# Nanobody swaps against a HicB-like antitoxin, residue by residue

The residue to look at first on this target is an aspartate. It sits on an exposed strand between a serine and a phenylalanine, so a negative charge lies right beside an aromatic ring. A binder here has to satisfy the charge and cover the oily surface around it. The target is a HicB-like antitoxin domain protein from a Microgenomates group bacterium, and the binder is a nanobody. Everything said here about structure or binding comes from prediction models; none of it has been measured at the bench.

Target sequence: MSKTPPRLTDKFQIQKKRVILDTMKTNILKYNVIIKKEDKYFVAYVPTLGISDFGKSLEEAKKNVKAAITVHVEGLIKTKSEVPPPDNEDFYISQAEITINKNPKFAY

Starting nanobody: QVQLVESGGGLVQPGGRLRLSCAASGFSLSYLIVQWYRQSPGTERELVAAIAGATGRTDYGDSVKGRFTISRDNAKTTVYLEMNSLKPEDTATYYCSALGRLRRYWGRGTQVTVSS

This is the structural model for those sequences.
């Protein structure tokens, strides 16, 4: 028993390819999130969308900002507004440390 | 540039009510986290309430939970603090603060005094 009926196998593979193609058209949107601890909150900022949310822990802030992104994007779609494109490129943040022999005046 | 102007402070008897306003300019409230802080002389600044711009998510300090309500009117670009069941220990300068694009802005404050 080495053969499946070609017609049945073809229909299954056609349905499978169509499901895969529909899945590939699914709108998975990624936006970069920057999280900073301030006072008792973790503040999550989404530069591309300009929105923020907060939580009492890193995980709560991540959960809350994901909800904020969803609400914001869905709102833009509902009002037929343009949605800023997702952040598909690599993004890197680092710190640079310098040593200064003089006391600077900081602009706050 | 965000500018914040508080108003609505004053003298009120214990058990009374006040509504503070924080008028924001230079940025839409949808993009800000707005907070109320308060400070009495000789004490550290205390977080009173917070509201997130996109979701309207709120949080409160333990000492005011159930008595104070933070809200907003995006059309007027204004955040409110409704203060009910006021106590003498609520006497303080109340500051509006906003966080947008990871930068924090402060208002000049408004005085609330709860006294017989």
């Amino acid at each position: 028993m080495s053969k499946t009926p070609p017609r049945l196998t073809d229909k299954f593979q056609i349905q499978k390819k169509r499901v895969i193609l529909d899945t590939m058209k699914t709108n998975i949107l990624k936006y970069n999130v920057i999280i900073k601890k301030e006072d008792k909150y973790f503040v999550a900022y989404v530069p591309t969308l300009g929105i923020s949310d907060f939580g009492k822990s890193l995980e709560e802030a991540k959960k809350n900002v994901k909800a904020a992104i969803t609400v914001h994007v869905e709102g833009l779609i509902k009002t037929k507004s343009e949605v800023p494109p997702p952040d598909n490129e690599d993004f890197y943040i680092s710190q640079a440390e310098i040593t200064i022999n003089k006391n600077p005046k900081f602009a706050y | 540039q965000v500018q914040l102007v508080e108003s609505g402070g004053g003298l009120v008897q214990p058990g009374g009510r006040l509504r503070l306003s924080c008028a924001a300019s230079g940025f839409s409230l949808s993009y800000l986290i707005v907070q109320w802080y308060r400070q009495s002389p000789g004490t550290e600044r205390e977080l009173v309430a917070a509201i997130a711009g996109a979701t309207g998510r709120t949080d409160y300090g333990d000492s005011v939970k159930g008595r104070f309500t933070i809200s907003r009117d995006n059309a007027k670009t204004t955040v409110y603090l409704e203060m009910n069941s006021l106590k003498p220990e609520d006497t303080a300068t109340y500051y509006c603060s906003a966080l947008g694009r990871l930068r924090r802005y402060w208002g000049r404050g408004t005085q609330v005094t709860v006294s017989s």

Numbering simply counts along each chain as shown, so the nanobody numbers are not those of a standard antibody scheme.

The aspartate is the target's Asp53. In the starting model, the binder's Arg57 forms a salt bridge and a hydrogen bond with it, and the binder's Thr55 adds another hydrogen bond. Around it, the target offers Ile51, Ser52 and Phe54 on the same strand, Val43 and Tyr45 on a neighboring strand, and a helix running from Asn64 to His72. Each candidate below carries one swap, made on the best design so far.

## Leu99 to Pro

Leu99 is in the binder's CDR3, where it rests against the target's Glu38 and Val43. The first candidate replaces it with proline.

Predicted binding is unchanged, so the starting design remains the best design so far. Pro99 has only slight contact with Val43 and Ser52. Elsewhere, the binder's Leu32 reaches Tyr45, while Arg57 trades its hydrogen bond to Asn64 for one to the backbone of Phe54. A plausible reading is that these small gains and losses cancel.

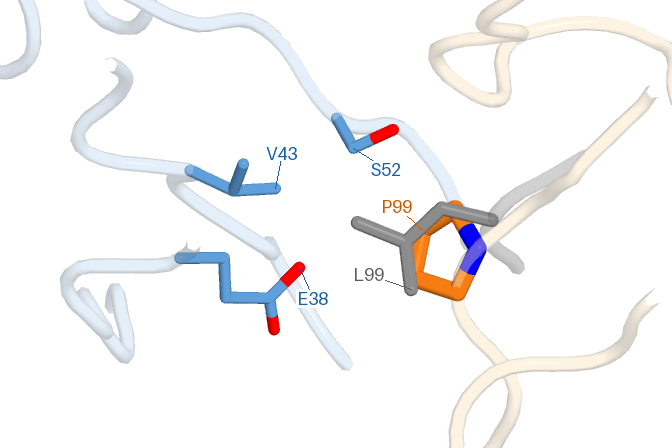
Close-up of Leu99 to Pro, with the old side chain in gray, the new one in orange and the target's Glu38, Val43 and Ser52 in blue. In every panel, a dashed line is a polar contact in that particular model; the discussion ignores those that don't recur across predictions.

## Ser30 to Asn

Ser30 is in CDR1, at the edge of the interface, with only a marginal touch on the target's Ile51. The swap puts in asparagine, which is larger but still polar and uncharged.

This candidate is predicted to bind better, and it becomes the best design so far. Asn30 has the same marginal touch on Ile51 as the serine had. The other noted change is that the binder's Lys65 now lies near the target's Lys56, two positive charges that should repel. The contacts don't explain the improvement.

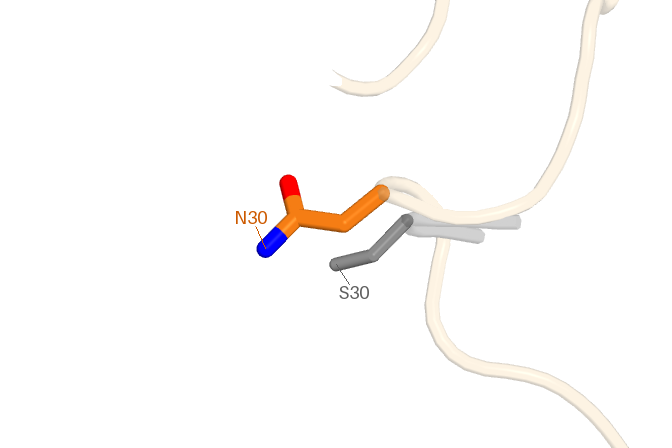
Close-up of Ser30 to Asn, where no target residue is close enough to be drawn.

## Arg57 to Val

Arg57, in CDR2, is the binder's main answer to Asp53. It pairs with that charge, hydrogen-bonds to it, and also contacts and hydrogen-bonds to Asn64 on the target's helix. Valine takes its place here.

The calculation strongly disfavors the swap, with predicted affinity falling far, so it is dropped. The model can't place Val57 against the target reliably enough to list its contacts. The likely reason is that valine's side chain has no charge and no hydrogen-bonding group to offer Asp53.

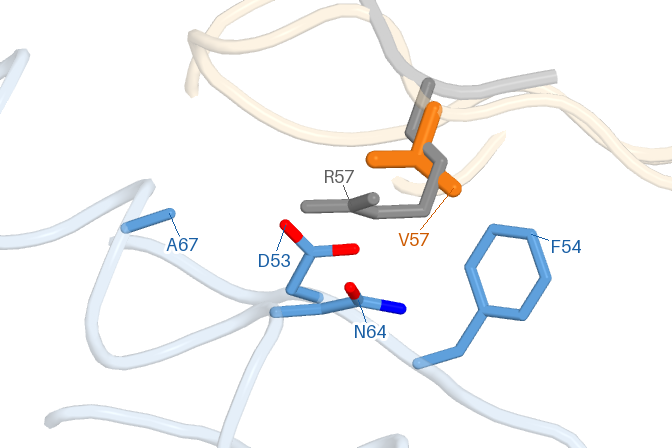
Close-up of Arg57 to Val, with the target's Asp53, Phe54, Asn64 and Ala67.

## Ala50 to Asp

Ala50 is a small CDR2 residue tucked against two aromatic residues of the target, Tyr41 and Phe54. The swap gives it an acidic side chain.

The candidate is predicted to bind worse, and the best design so far stays as it was. Asp50 keeps Phe54 but loses Tyr41. Nearby, the binder's Thr55 loses its hydrogen bond to Asp53, though it gains contact with Ala67 and Val71, and Ala52 comes away from both Asp53 and Phe54. A negative charge probably suits this aromatic pocket poorly.

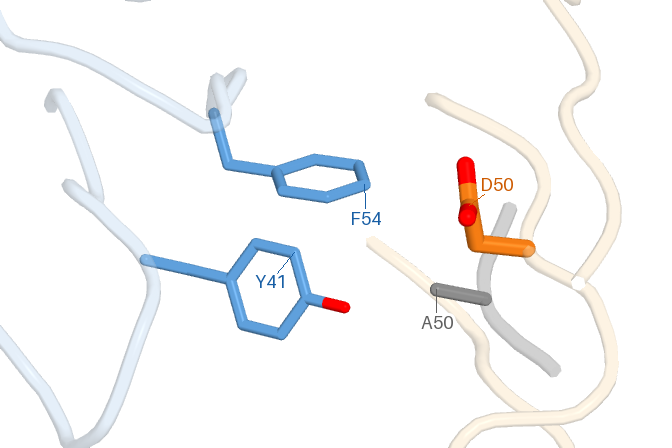
Close-up of Ala50 to Asp, with the target's Tyr41 and Phe54.

## Tyr31 to Asn

Tyr31, in CDR1, lays its ring over the target's Gly50 and Ile51 and reaches His72 on the helix. Asparagine is smaller and has no ring.

The swap is expected to reduce affinity, and it is not kept. Asn31 still meets Ile51, and its backbone hydrogen-bonds with the backbone of Ser52, but the contacts with Gly50 and His72 are gone. The loss of aromatic surface is the likeliest cause, and the backbone bond doesn't appear to make up for it.

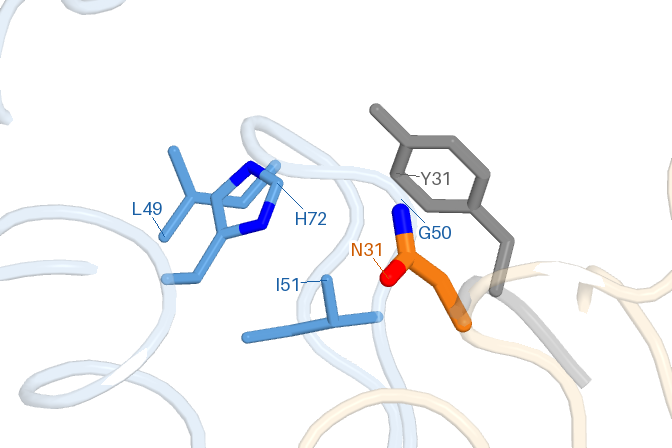
Close-up of Tyr31 to Asn, with the target's Leu49, Gly50, Ile51 and His72.

## Ile33 to Leu

Ile33, also in CDR1, sits against the target strand at Ser52, Asp53 and Phe54. Leucine has the same number of atoms and is just as oily, but it branches at a different point.

Predicted affinity falls sharply, and the best design so far is unchanged. Leu33 touches Val43, Ser52 and Phe54, and its backbone hydrogen-bonds to Ser52. The binder's Tyr31, Gly53 and Leu99 also gain backbone hydrogen bonds to Ser52, while Arg57 loses its side-chain packing against Asp53. So large a drop isn't explained by these contacts, nor by size or polarity, which barely differ.

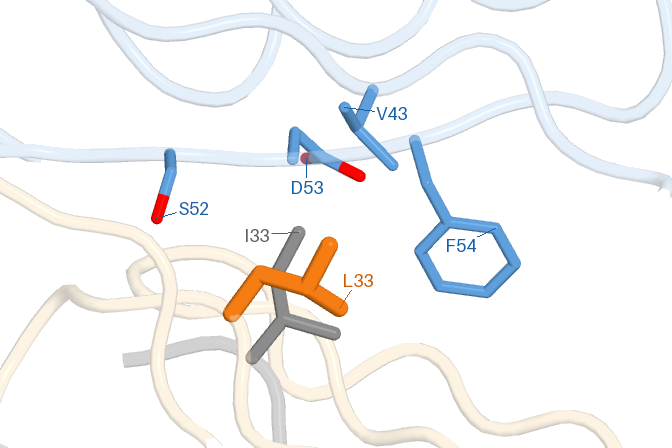
Close-up of Ile33 to Leu, with the target's Val43, Ser52, Asp53 and Phe54.

## Ala54 to Val

Ala54 is in CDR2, facing the target's helix, and in the best design so far it contacts Ala68. The swap to valine adds a little oily bulk.

Predicted binding is improved, and this candidate becomes the best design so far. Val54 still meets Ala68 and now also reaches Ile51, Val71 and His72. The one noted loss is Ala52's contact with Asp53. The larger nonpolar side chain probably fills space between the strand and the helix that alanine leaves open.

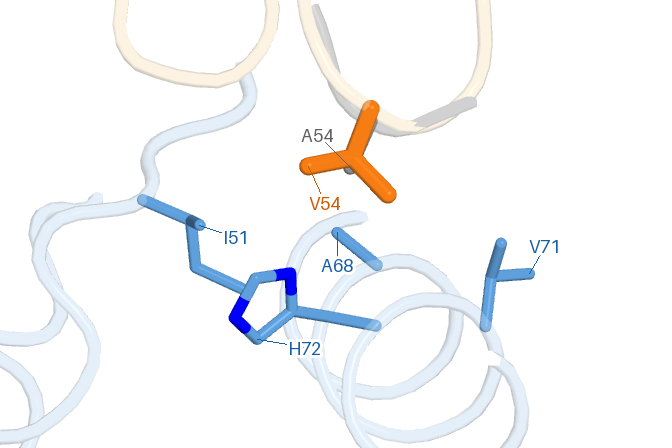
Close-up of Ala54 to Val, with the target's Ile51, Ala68, Val71 and His72.

## Gly100 to Leu

Gly100 is in CDR3, between residues that do reach the target, but has no lasting contact of its own. Leucine gives this position a large oily side chain.

The swap is favored by the calculation and carried forward as the best design so far. Leu100 itself still makes no lasting contact with the target. Its neighbor Leu102 gains Val43, while Tyr31 lets go of His72. The effect may be indirect, through the shape of the loop, but the contacts don't settle it.

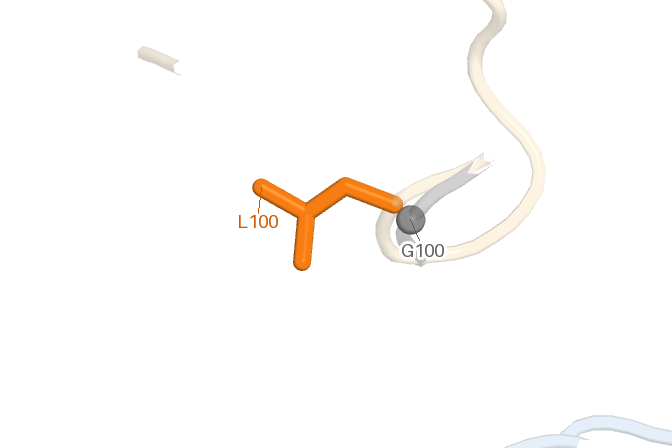
Close-up of Gly100 to Leu, where no target residue is close enough to be drawn.

## Thr55 to Tyr

Thr55, in CDR2, hydrogen-bonds to the target's Asp53 and rests on Ala68. Tyrosine brings a much larger aromatic side chain.

This candidate is predicted to bind worse, and it goes no further. Tyr55 spreads over Ala67, Ala68 and Val71 on the helix, but the hydrogen bond to Asp53 is lost. Ile33 gains Val43 just as Leu102 loses it. It seems that the extra helix contact doesn't repay the lost bond to the aspartate.

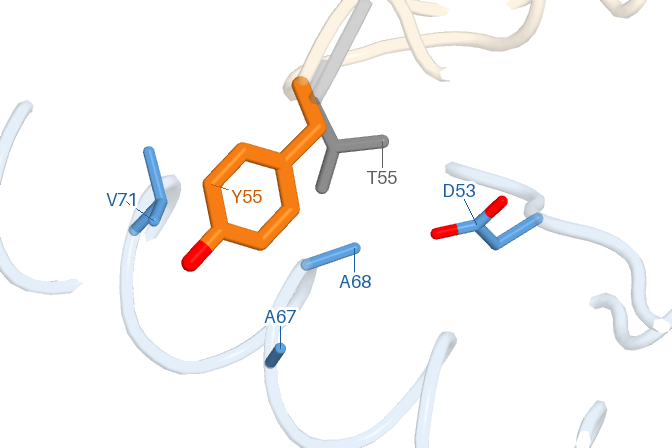
Close-up of Thr55 to Tyr, with the target's Asp53, Ala67, Ala68 and Val71.

## Leu102 to Glu

Leu102, in CDR3, covers the target's Ile34, Val43 and Tyr45. The swap replaces an oily side chain with an acidic one.

The calculation sees no real change in affinity, so the best design so far stands. Glu102 keeps Tyr45, loses Ile34 and Val43, and forms a salt bridge with the target's Lys36. Tyr31 regains His72, while Leu99 loses Glu38. The new charge pairing probably offsets the lost oily contact.

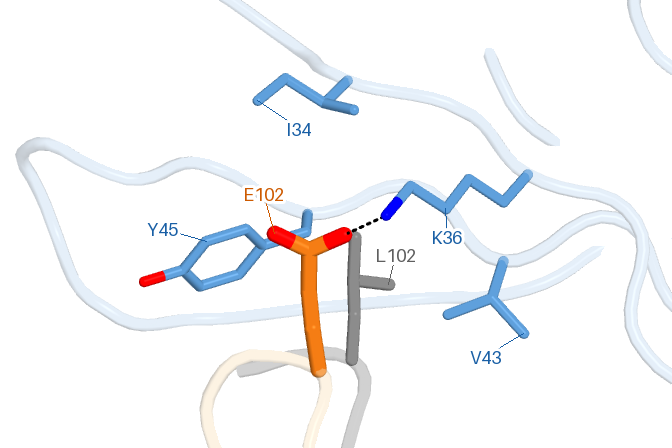
Close-up of Leu102 to Glu, with the target's Ile34, Lys36, Val43 and Tyr45.

## Ile33 to Thr

Ile33 is swapped again, from the same contacts with Ser52, Asp53 and Phe54. Threonine is smaller and carries a hydroxyl group.

Affinity is expected to be reduced, and isoleucine stays. Thr33 hydrogen-bonds to Ser52 and still meets Phe54, but loses Asp53. Farther away, the binder's Asp59 gives up a salt bridge with Lys40, Leu99 loses Glu38 and Leu102 loses Val43. Trading oily surface for a polar group is the likely cost.

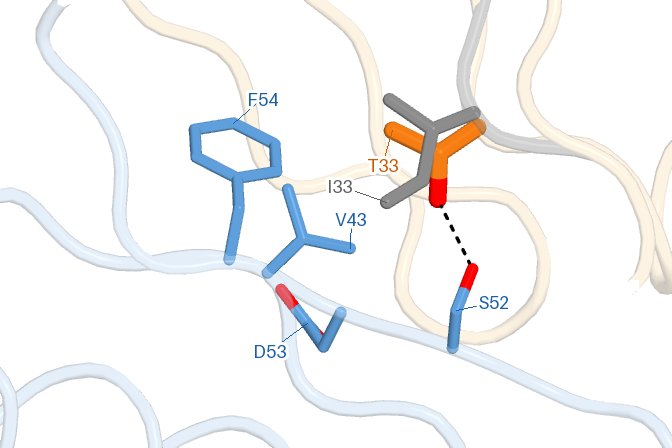
Close-up of Ile33 to Thr, with the target's Val43, Ser52, Asp53 and Phe54.

## Ser28 to Glu

Ser28 lies at the start of CDR1 and has no lasting contact with the target. Glutamate makes it longer and negatively charged.

Predicted affinity holds level, and the best design so far remains in place. Glu28 finds no lasting contact either, and the only noted shift is Tyr31 regaining His72. The position is probably too far from the target for the charge to matter much.

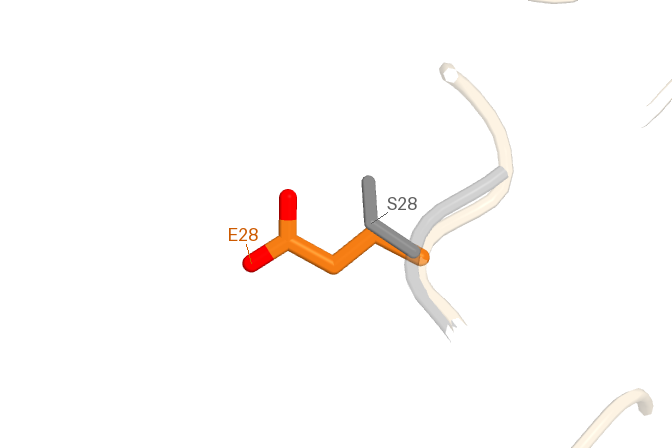
Close-up of Ser28 to Glu, where no target residue is close enough to be drawn.

## Asn30 to Ser

This swap returns position 30 to its original serine, now alongside Val54 and Leu100. Asn30 has only its marginal touch on Ile51.

The calculation shows no meaningful difference, and Asn30 is retained. Ser30 has the same slight touch. The earlier gain from asparagine therefore has no matching loss when it is undone, which leaves its value in doubt.

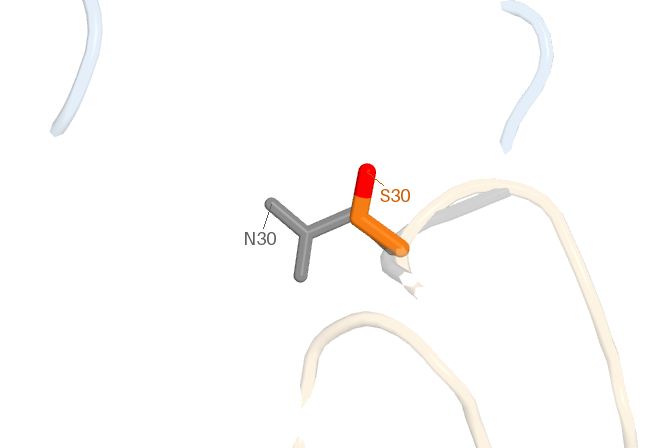
Close-up of Asn30 to Ser, where no target residue is close enough to be drawn.

## Ala50 to Pro

Ala50 still sits against Tyr41 and Phe54. Proline is somewhat larger, but nonpolar and uncharged.

Predicted binding comes out even, so alanine stays. Pro50 keeps both aromatic contacts. Around it, the binder's Leu47 moves from Lys40 to Asp39, Ala52 regains Asp53, and Asp59 loses its salt bridge with Lys40 and its contact with Phe54. A compact nonpolar residue seems to suit this spot.

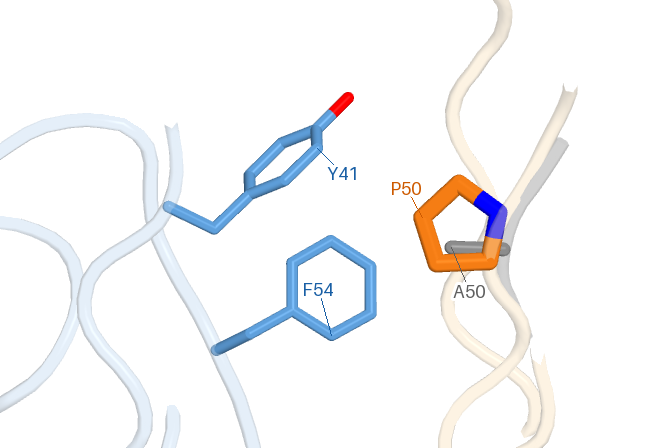
Close-up of Ala50 to Pro, with the target's Tyr41 and Phe54.

## Arg57 to Asn

Arg57 has its full set of contacts: the salt bridge and hydrogen bond to Asp53, and the hydrogen bond to Asn64. Asparagine is shorter and neutral, but still polar.

The candidate is predicted to bind about as well as the best design so far, which is kept. Asn57 hydrogen-bonds to Asp53 and to the backbone of Phe54, but loses Asn64. Ala52 also regains Asp53, and Thr55 reaches Ala67. The remaining hydrogen bond to Asp53 may make up for the missing charge.

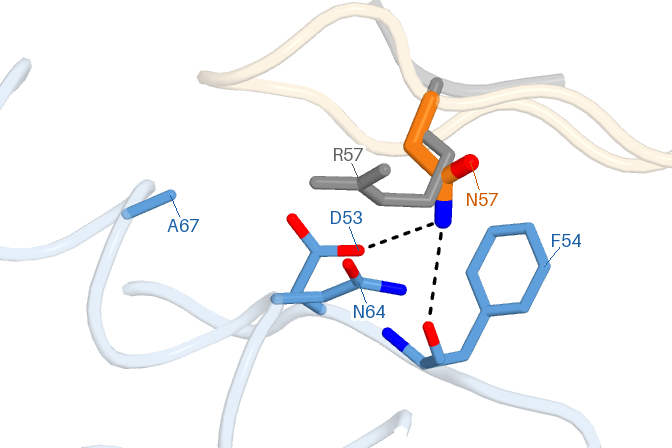
Close-up of Arg57 to Asn, with the target's Asp53, Phe54, Asn64 and Ala67.

## Arg57 to Thr

The same arginine, with the same contacts, is now swapped for threonine, which is close to valine in size but has a hydroxyl group.

Again predicted affinity neither rises nor falls noticeably, and Arg57 stays. Thr57 hydrogen-bonds to Asp53 and touches Phe54. Ala52 regains Asp53, while Val54 loses His72. Since valine fares so much worse here, the ability to hydrogen-bond is the likely difference.

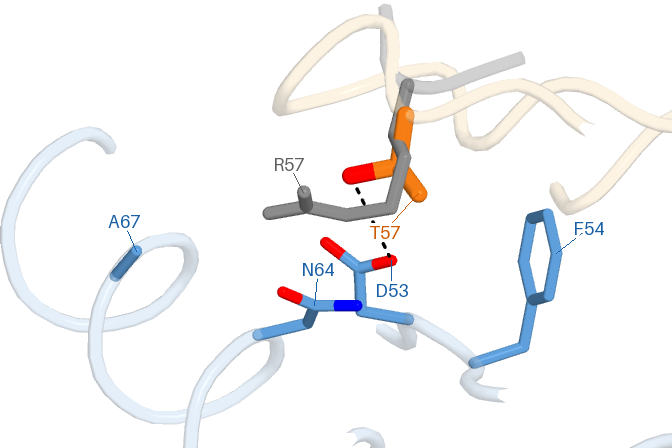
Close-up of Arg57 to Thr, with the target's Asp53, Phe54, Asn64 and Ala67.

## The overall best design

The best design overall carries Asn30, Val54 and Leu100. It is predicted to bind far better than the starting nanobody, though the model is only moderately confident in the interface.

Final nanobody: QVQLVESGGGLVQPGGRLRLSCAASGFSLNYLIVQWYRQSPGTERELVAAIAGVTGRTDYGDSVKGRFTISRDNAKTTVYLEMNSLKPEDTATYYCSALLRLRRYWGRGTQVTVSS

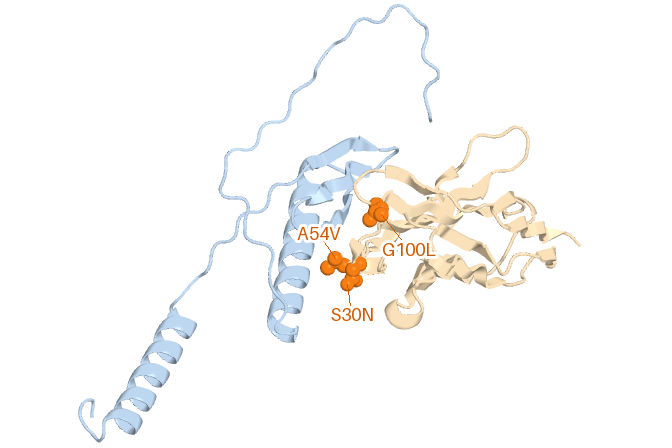
The whole final complex, with the target in pale blue, the binder in pale orange and the side chains that differ from the start as orange spheres.

## What this target wants from a binder

The predictions favor a binder that answers Asp53 with polar side chains and covers the surface around it with oily ones. At position 57, arginine, asparagine and threonine come out level, and all of them hydrogen-bond to Asp53; valine, which can't, is the one to avoid. Thr55 also bonds to that aspartate, and a bulky tyrosine there is disfavored even though it covers more of the helix.

Position 54 faces Ile51 and the helix, and favors valine over alanine. Position 50 meets Tyr41 and Phe54, and wants something compact and nonpolar: alanine or proline will do, aspartate won't. Tyr31 is better left as an aromatic than cut down to asparagine. Position 33 is demanding, since isoleucine beats both leucine and threonine, and the leucine result has no clear explanation.

CDR3 is more forgiving. Position 102 accepts either an oily leucine on Ile34, Val43 and Tyr45 or a glutamate paired with Lys36, and position 99 tolerates proline. Leucine at position 100 helps in the predictions without touching the target, so its benefit is real to the model but unexplained. Position 28 appears neutral, and the case for asparagine at position 30 is weak.